# Designing a minibinder for a DUF1877 family protein

The target is a DUF1877 family protein from Rhodocyclaceae.

Target sequence: MEFMTCIVSADEDEYSDLAASASPLHEWSGIESPGLDTARLAALHSLLTGDPLHVAMDYCEPVCVVEGDNETLILRIDTSLADALVELDEEALETVAAELAATEAFEGNENGEEGVFELLTALAELAQLAESQGQLLFVWIRIVQD

Starting binder: DDEKFYRLFRFLMAAYYRFRKARKAGEKPDPEETERLLEFLDSLEDDDIFDEIARDHPAFYYQARFIYRKLRKMLKEELSR

A model of the two together, with the target as the first chain:
């Protein structure tokens, strides 16, 4: 049993179509985000906005579950996090990546700080794209059974 | 083990979605059902189930804990309306 995770840019009314897709990156602009779970997402949110971690956890909204199988979950990333991502320049990305990699949520991260930096850079670019198109960011999570 | 954790996660997600749909539709769920479900969620804290998930499948634990927290919060809000 494993999770497939990606982050996509989409319109608010597309999240049902997103949930039904087996391969969202084929149809939507997005990034692969292996290992990005809700704890890591909350840690990132908390770091960028200054909200306490338990508050940051509340900002993630589960907006869709595929009925029947309940194998796919769509989370809407709050606009406060998306806005903070848009504002990151290269120096801030390096600083935030270092701080994020040091959090408890990223303990045991195999790719280290460099992997976090690459993820954060890709996510910031996606956030800028979403803003330019008037779109939102969504996390697509699917449980894959062997 | 994997099967019972998977069933728990699917149950929590389905319950969350059902209550979320009802709220968006302006419907008030059955208070008795809401109370029974909240009692069930409270019993999960008394069991070792989350400790087992955290030990065996840490990434699955975070997703399960996340949905559990969201559902619990929503149920408490419904009982207060």
């Amino acid at each position: 049993m494993e999770f497939m995770t990606c982050i996509v840019s989409a319109d608010e009314d597309e999240y049902s179509d997103l949930a039904a897709s087996a391969s969202p990156l084929h149809e939507w602009s997005g990034i692969e985000s292996p290992g990005l779970d809700t704890a890591r997402l909350a840690a990132l949110h908390s770091l960028l906005t200054g909200d306490p971690l338990h508050v940051a956890m509340d900002y993630c909204e589960p907006v869709c579950v595929v009925e029947g199988d309940n194998e796919t979950l769509i989370l809407r990333i709050d606009t406060s996090l998306a806005d903070a991502l848009v504002e990151l320049d290269e120096e801030a990305l390096e600083t935030v990546a270092a701080e994020l990699a040091a959090t408890e949520a990223f303990e045991g991260n195999e790719n280290g700080e460099e992997g976090v930096f690459e993820l954060l850079t890709a996510l910031a670019e996606l956030a800028q794209l979403a803003e330019s198109q008037g779109q939102l960011l969504f996390v697509w999570i699917r449980i894959v059974q062997d | 083990d994997d099967e019972k954790f998977y069933r728990l996660f699917r149950f929590l997600m389905a319950a969350y979605y059902r209550f979320r749909k009802a709220r968006k539709a302006g419907e008030k769920p059955d208070p008795e059902e809401t109370e029974r479900l909240l009692e069930f969620l409270d019993s999960l804290e008394d069991d070792d189930i989350f400790d087992e998930i955290a030990r065996d499948h840490p990434a699955f634990y975070y997703q399960a804990r996340f949905i559990y927290r969201k559902l619990r919060k929503m149920l408490k809000e419904e009982l207060s309306r």

All structures and binding outcomes here are computed, not measured.

## Variant 1

How does the binder fare with methionine in place of Arg20, tryptophan in place of both Ala59 and Ile67, and asparagine in place of Lys73?

Prediction: It ranks worse than the reference, the best design so far (here, the starting binder). No reliable complex emerges. Losing the salt bridges from Arg20 to target Glu61 and from Lys73 to target Asp58 may contribute.

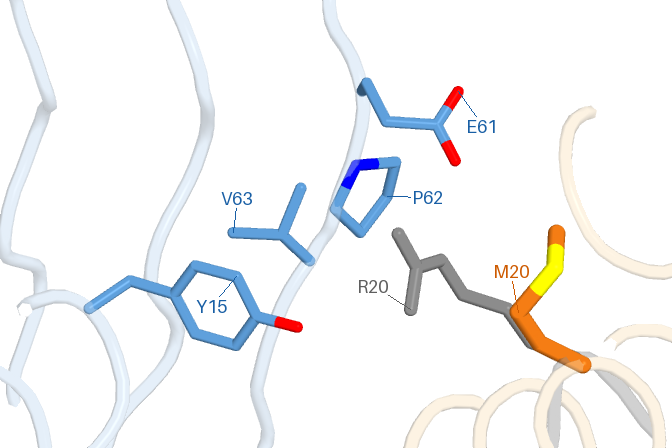
Methionine (orange) in place of Arg20 (gray), overlaid on the reference pose, with target Glu61 and Val63 (blue). Only one of the repeated predictions is pictured each time, with dashes for its possible hydrogen bonds; the text follows the consensus of the predictions, so the two can differ.

## Variant 2

What about arginine in place of Tyr6, leucine in place of Tyr62, asparagine in place of Gln63 and tyrosine in place of Phe66?

Prediction: The variant ranks worse, and its placement is uncertain. In the reference, Gln63 meets target Phe3 and Asp37, while Phe66 lies against target Thr38, Cys60, Pro62 and Leu75. No single edit can be blamed.

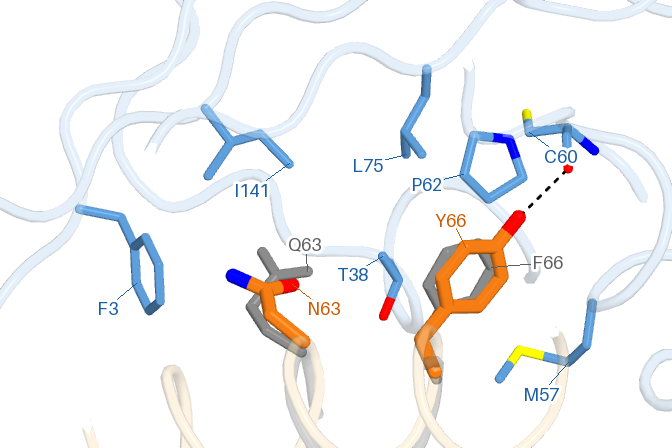
Tyrosine in place of Phe66 and asparagine in place of Gln63, with target Phe3, Thr38 and Pro62.

## Variant 3

What follows from alanine in place of Met13, lysine in place of Ala14, valine in place of Thr34 and glutamate in place of Tyr62?

Prediction: The ranking is about the same. As the binder repositions, Ala13 keeps target Val65 but loses Leu73, and Glu62 retains only target Asp37. Positions 14 and 34 make no lasting contact. New contacts with target Met1, Phe3 and Ile143 may offset the losses.

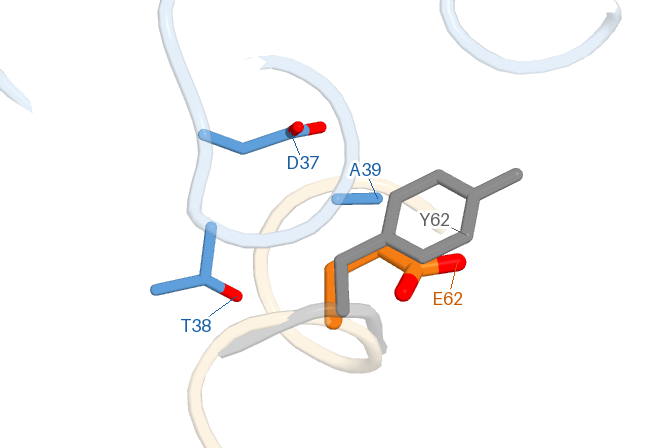
Glutamate in place of Tyr62, with target Asp37, Thr38 and Ala39.

## Variant 4

What if the only edits are arginine in place of Tyr6 and leucine in place of Tyr62?

Prediction: This pair ranks worse, with no dependable pose. It removes aromatic rings from two target patches: Tyr6 from Met1, Ile143 and Gln145, and Tyr62 from Asp37 and Ala39. Either loss could matter.

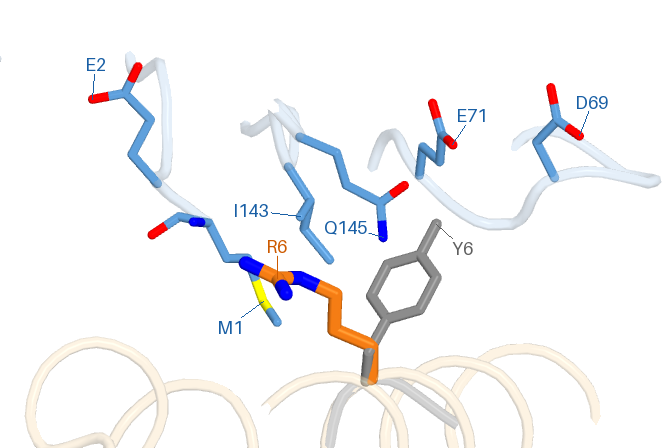
Arginine in place of Tyr6, overlaid on the reference pose, with target Met1, Glu71 and Ile143.

## Variant 5

How do proline in place of Met13 and threonine in place of Tyr62 fare?

Prediction: They rank worse, leaving the docking unresolved. Met13 normally touches target Val65 and Leu73. Proline may disrupt helix 1, and threonine is a poor helix former for helix 4.

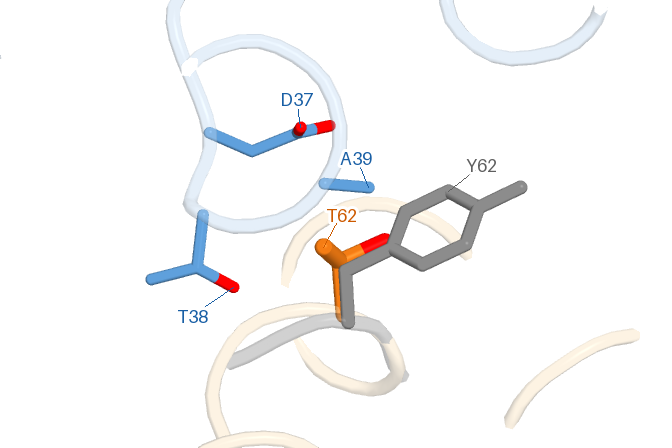
Threonine in place of Tyr62, overlaid on the reference pose, with target Asp37, Thr38 and Ala39.

## Variant 6

What happens with tyrosine in place of Arg10, valine in place of Phe60, histidine in place of Gln63 and valine in place of Lys73?

Prediction: The design ranks worse and cannot be placed reliably. Possible costs include Arg10's hydrogen bond to the target's Gly68 backbone, Phe60's packing against target Met1 and Phe3, and Lys73's salt bridge.

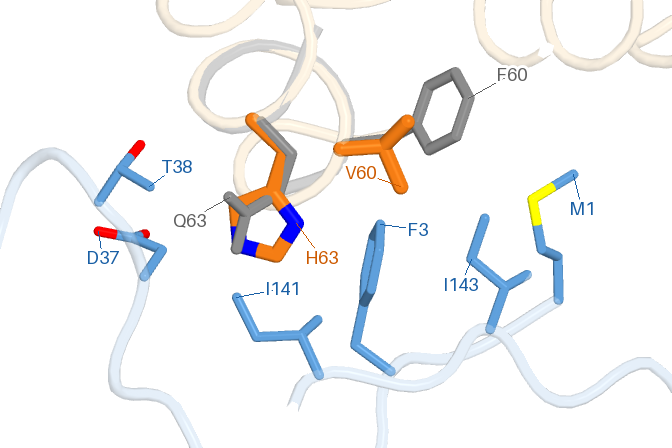
Histidine in place of Gln63 and valine in place of Phe60, overlaid on the reference pose, with target Met1, Phe3 and Asp37.

## Variant 7

What about arginine in place of Tyr6 with aspartate in place of Gln63?

Prediction: The rank hardly moves. In an altered pose, Arg6 trades the tyrosine's contacts for a salt bridge to target Glu71 and a hydrogen bond to the target's Asp69 backbone. Asp63 keeps target Phe3 and hydrogen-bonds to target Thr38. Gains and losses may balance.

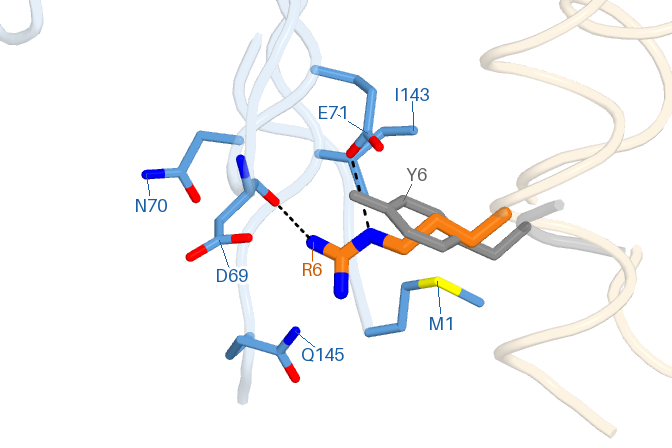
Arginine in place of Tyr6, with target Asp69 and Glu71.

## Variant 8

How does the binder respond to arginine in place of Phe66 and lysine in place of Arg69?

Prediction: It ranks worse, without a trustworthy pose. Arg69 only grazes target Met57, so the likelier cause is putting a charge where Phe66 meets nonpolar target Pro62 and Leu75.

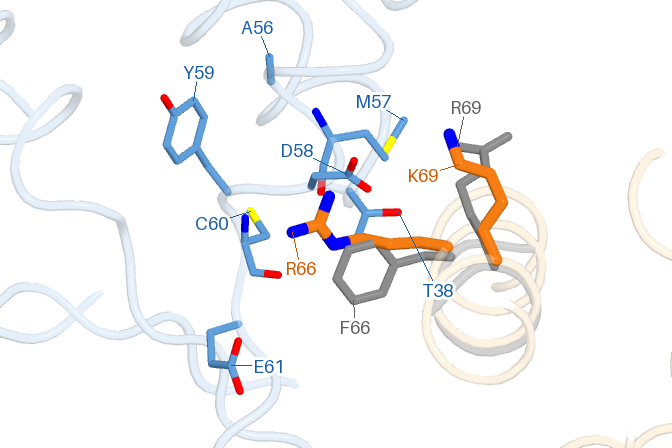
Arginine in place of Phe66 and lysine in place of Arg69, overlaid on the reference pose, with target Thr38, Met57 and Cys60.

## Variant 9

What comes of leucine in place of Lys24 and glutamate in place of Tyr62?

Prediction: The variant ranks roughly level with the reference. Lys24 has only a marginal contact to lose, with target Tyr15. Although the binder moves, Glu62 preserves contact with target Asp37 and Ala39, and its backbone still bonds to target Thr38. The ring appears dispensable.

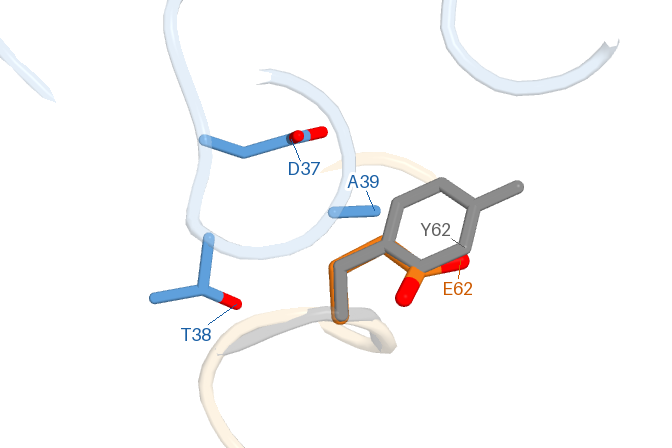
Glutamate in place of Tyr62, with target Asp37, Thr38 and Ala39.

## Variant 10

What about alanine in place of Arg20, glutamate in place of Gln63, aspartate in place of Phe66 and tryptophan in place of Ile67?

Prediction: This set ranks worse and yields no convincing complex. It removes the salt bridge to target Glu61 and Phe66's nonpolar packing, while adding negative charges that this acidic surface may repel.

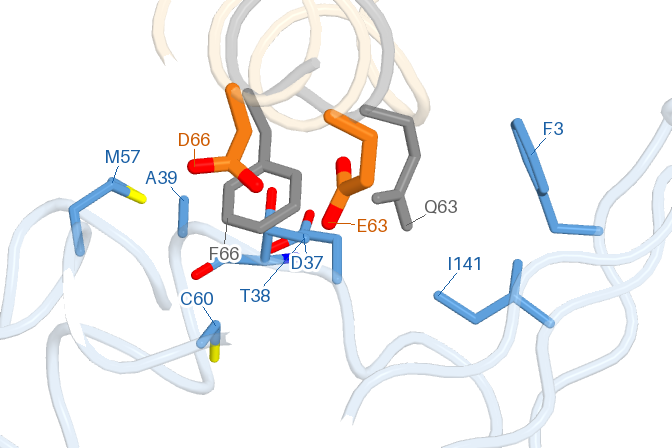
Aspartate in place of Phe66 and glutamate in place of Gln63, overlaid on the reference pose, with target Asp37, Thr38 and Cys60.

## Variant 11

What happens with valine in place of Tyr17, histidine in place of Ala59, methionine in place of Phe60 and aspartate in place of Gln63?

Prediction: The design ranks far better and becomes the reference. Where Ala59 only brushes target Phe3, His59 hydrogen-bonds to the target's Asp37 and Gly35 backbone. Short, polar Asp63 bonds to the backbone and side chain of target Thr38. Val17 touches target Cys64 as well as Val65, and Met60 keeps target Phe3.

The binder also resettles, with Tyr16 hydrogen-bonding to target Glu61. Asp63 makes the same bonds in variant 7 without a gain, so credit belongs to the combination.

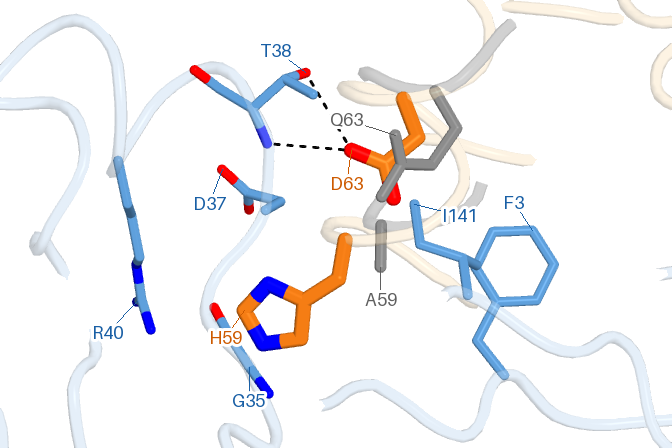
Aspartate in place of Gln63 and histidine in place of Ala59, with target Gly35, Asp37 and Thr38.

## Variant 12

What follows from serine in place of Ala14, glutamine in place of Arg20, tyrosine in place of Phe66 and phenylalanine in place of Arg69?

Prediction: Together they rank worse. Ser14 and Tyr66 add hydrogen bonds to target Glu67 and Cys60, but the arginines' salt bridges to target Glu61 and Asp58 disappear. Neutral Gln20 still bonds to Glu61, and binder Lys70 now pairs with Asp58, apparently without making up the loss.

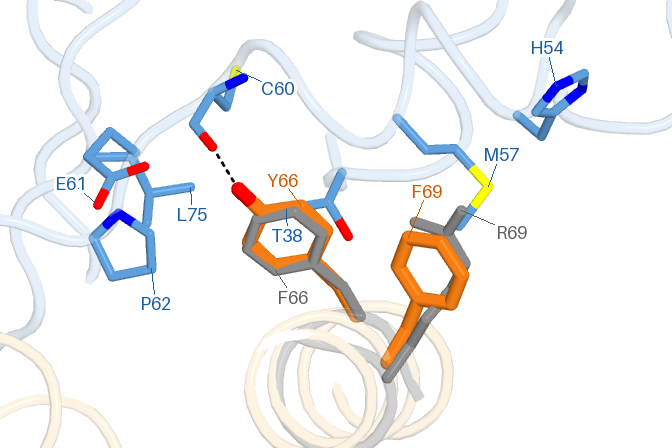
Tyrosine in place of Phe66 and phenylalanine in place of Arg69, with target His54, Cys60 and Pro62.

## Variant 13

How do arginine in place of Tyr6 and alanine in place of Met13 fare?

Prediction: They rank far better, and both join the reference. Arg6 keeps the tyrosine's contact with target Ile143 and adds a salt bridge to target Glu71. Ala13 touches target Val65 rather than Leu73, which binder Phe9 now reaches, perhaps using the freed space. Both edits appear earlier without a gain, so their value seems to depend on context.

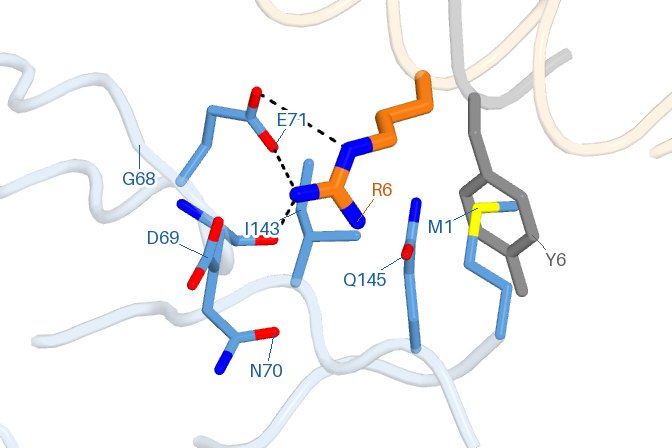
Arginine in place of Tyr6, with target Glu71, Ile143 and Gln145.

## Variant 14

What about methionine in place of Arg10 and leucine in place of Phe66?

Prediction: This variant ranks better and takes over as the reference. Met10 gives up a salt bridge to target Glu71 but stays against Glu67 and Glu71 and reaches target Ile143. A nonpolar chain may suit this spot because Arg6 already pairs with Glu71. Leu66 keeps target Thr38, exchanging Cys60, Pro62 and Leu75 for Met57. Neither edit is tested alone.

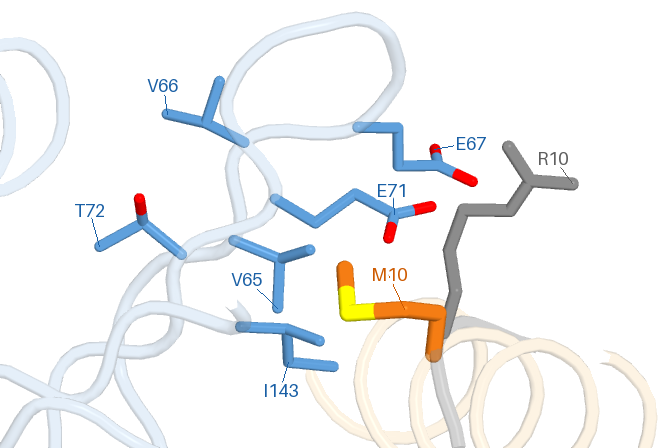
Methionine in place of Arg10, with target Glu67, Glu71 and Ile143.

## Variant 15

What comes of glutamine in place of Tyr62 and alanine in place of the binder's Leu75?

Prediction: The ranking is essentially unchanged, so the reference stays. Gln62 reproduces the tyrosine's contacts with target Asp37, Thr38 and Ala39, and binder position 75 has no consistent contact either way.

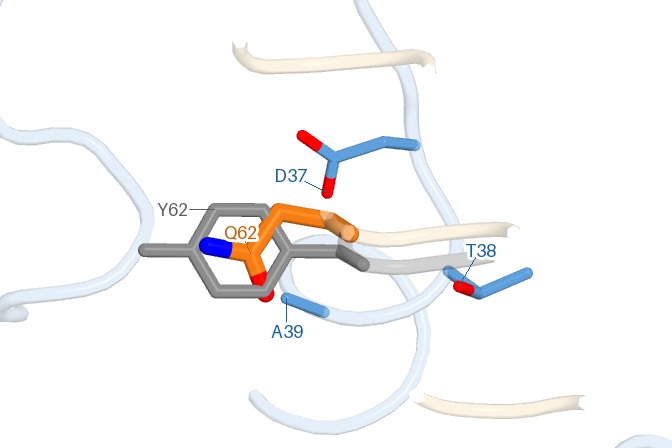
Glutamine in place of Tyr62, with target Asp37, Thr38 and Ala39.

## Variant 16

How does the binder respond to glutamine in place of Phe9 and alanine in place of Arg20?

Prediction: It ranks far worse. Polar Gln9 scarcely reaches the target's Phe3, Leu73 and Ile143, which Phe9 covers, and Ala20 cannot form the salt bridge to target Glu61. Binder Met10 and Val17 also lose contacts, suggesting that helix 1 loosens.

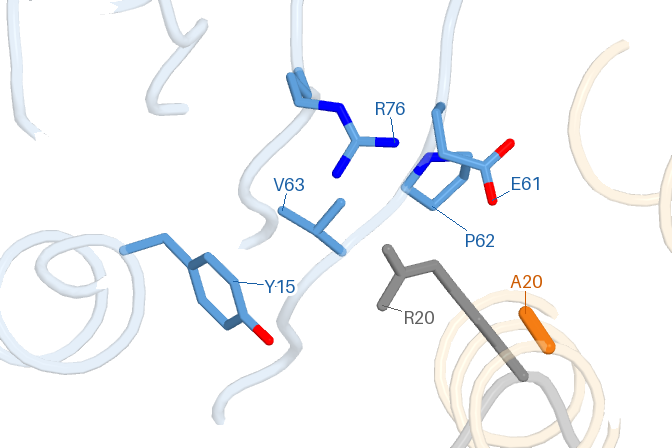
Alanine in place of Arg20, with target Glu61 and Val63.

## Variant 17

What happens with glutamate in place of Ala14, phenylalanine in place of both His59 and Tyr62, and histidine in place of Lys70?

Prediction: The result ranks about level, and the edits are not kept. Phe59 trades hydrogen bonds for packing against target Met1, Glu2 and Phe3, while Phe62 reaches target Ala42 and Met57. His70 loses lysine's salt bridge to target Glu61, and Glu14 sits near like-charged target Glu67. Added packing may offset these polar costs.

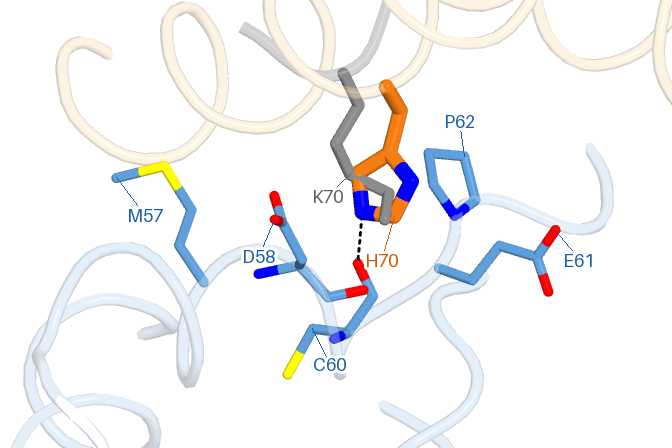
Histidine in place of Lys70, with target Asp58, Cys60 and Glu61.

## What the predictions favor

Variant 14 is the best overall. It carries the edits of variants 11, 13 and 14 and ranks far better than the start, with a confidently modelled interface.

Final binder: DDEKFRRLFMFLAAAYVRFRKARKAGEKPDPEETERLLEFLDSLEDDDIFDEIARDHPHMYYDARLIYRKLRKMLKEELSR

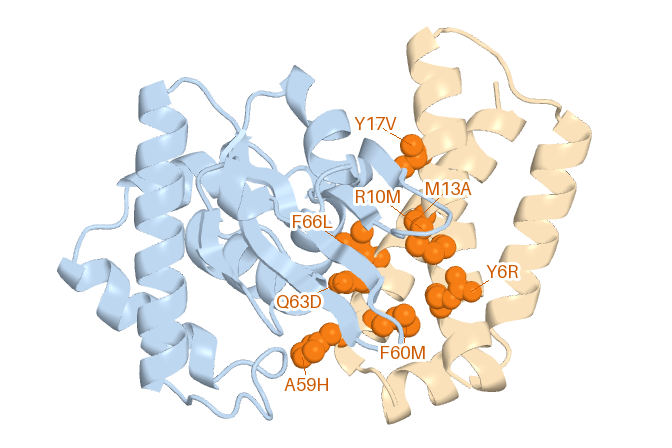
The final complex, with the target pale blue, the binder pale orange and side chains that differ from the start as orange spheres.

On binder helix 1, the predictions favor a nonpolar middle flanked by positive charges. Phe9 and Met10 cover the target's Phe3, Leu73 and Ile143 patch, followed by compact Ala13 and Val17. Arg6 pairs with target Glu71, while Arg20 and Tyr16 engage target Glu61.

On helix 4, they favor hydrogen-bonding His59 and Asp63 facing target Gly35, Asp37 and Thr38, alongside nonpolar Met60 and Leu66. Positive Arg69 and Lys70 pair with target Asp58 and Glu61. Binder position 62 accepts glutamate, glutamine or phenylalanine, although variants with leucine or threonine there rank worse.

The predictions disfavor charge at binder position 66, proline within helix 1 and losing Arg20, especially together with Phe9. Because every variant combines edits, these preferences for individual positions remain inferences.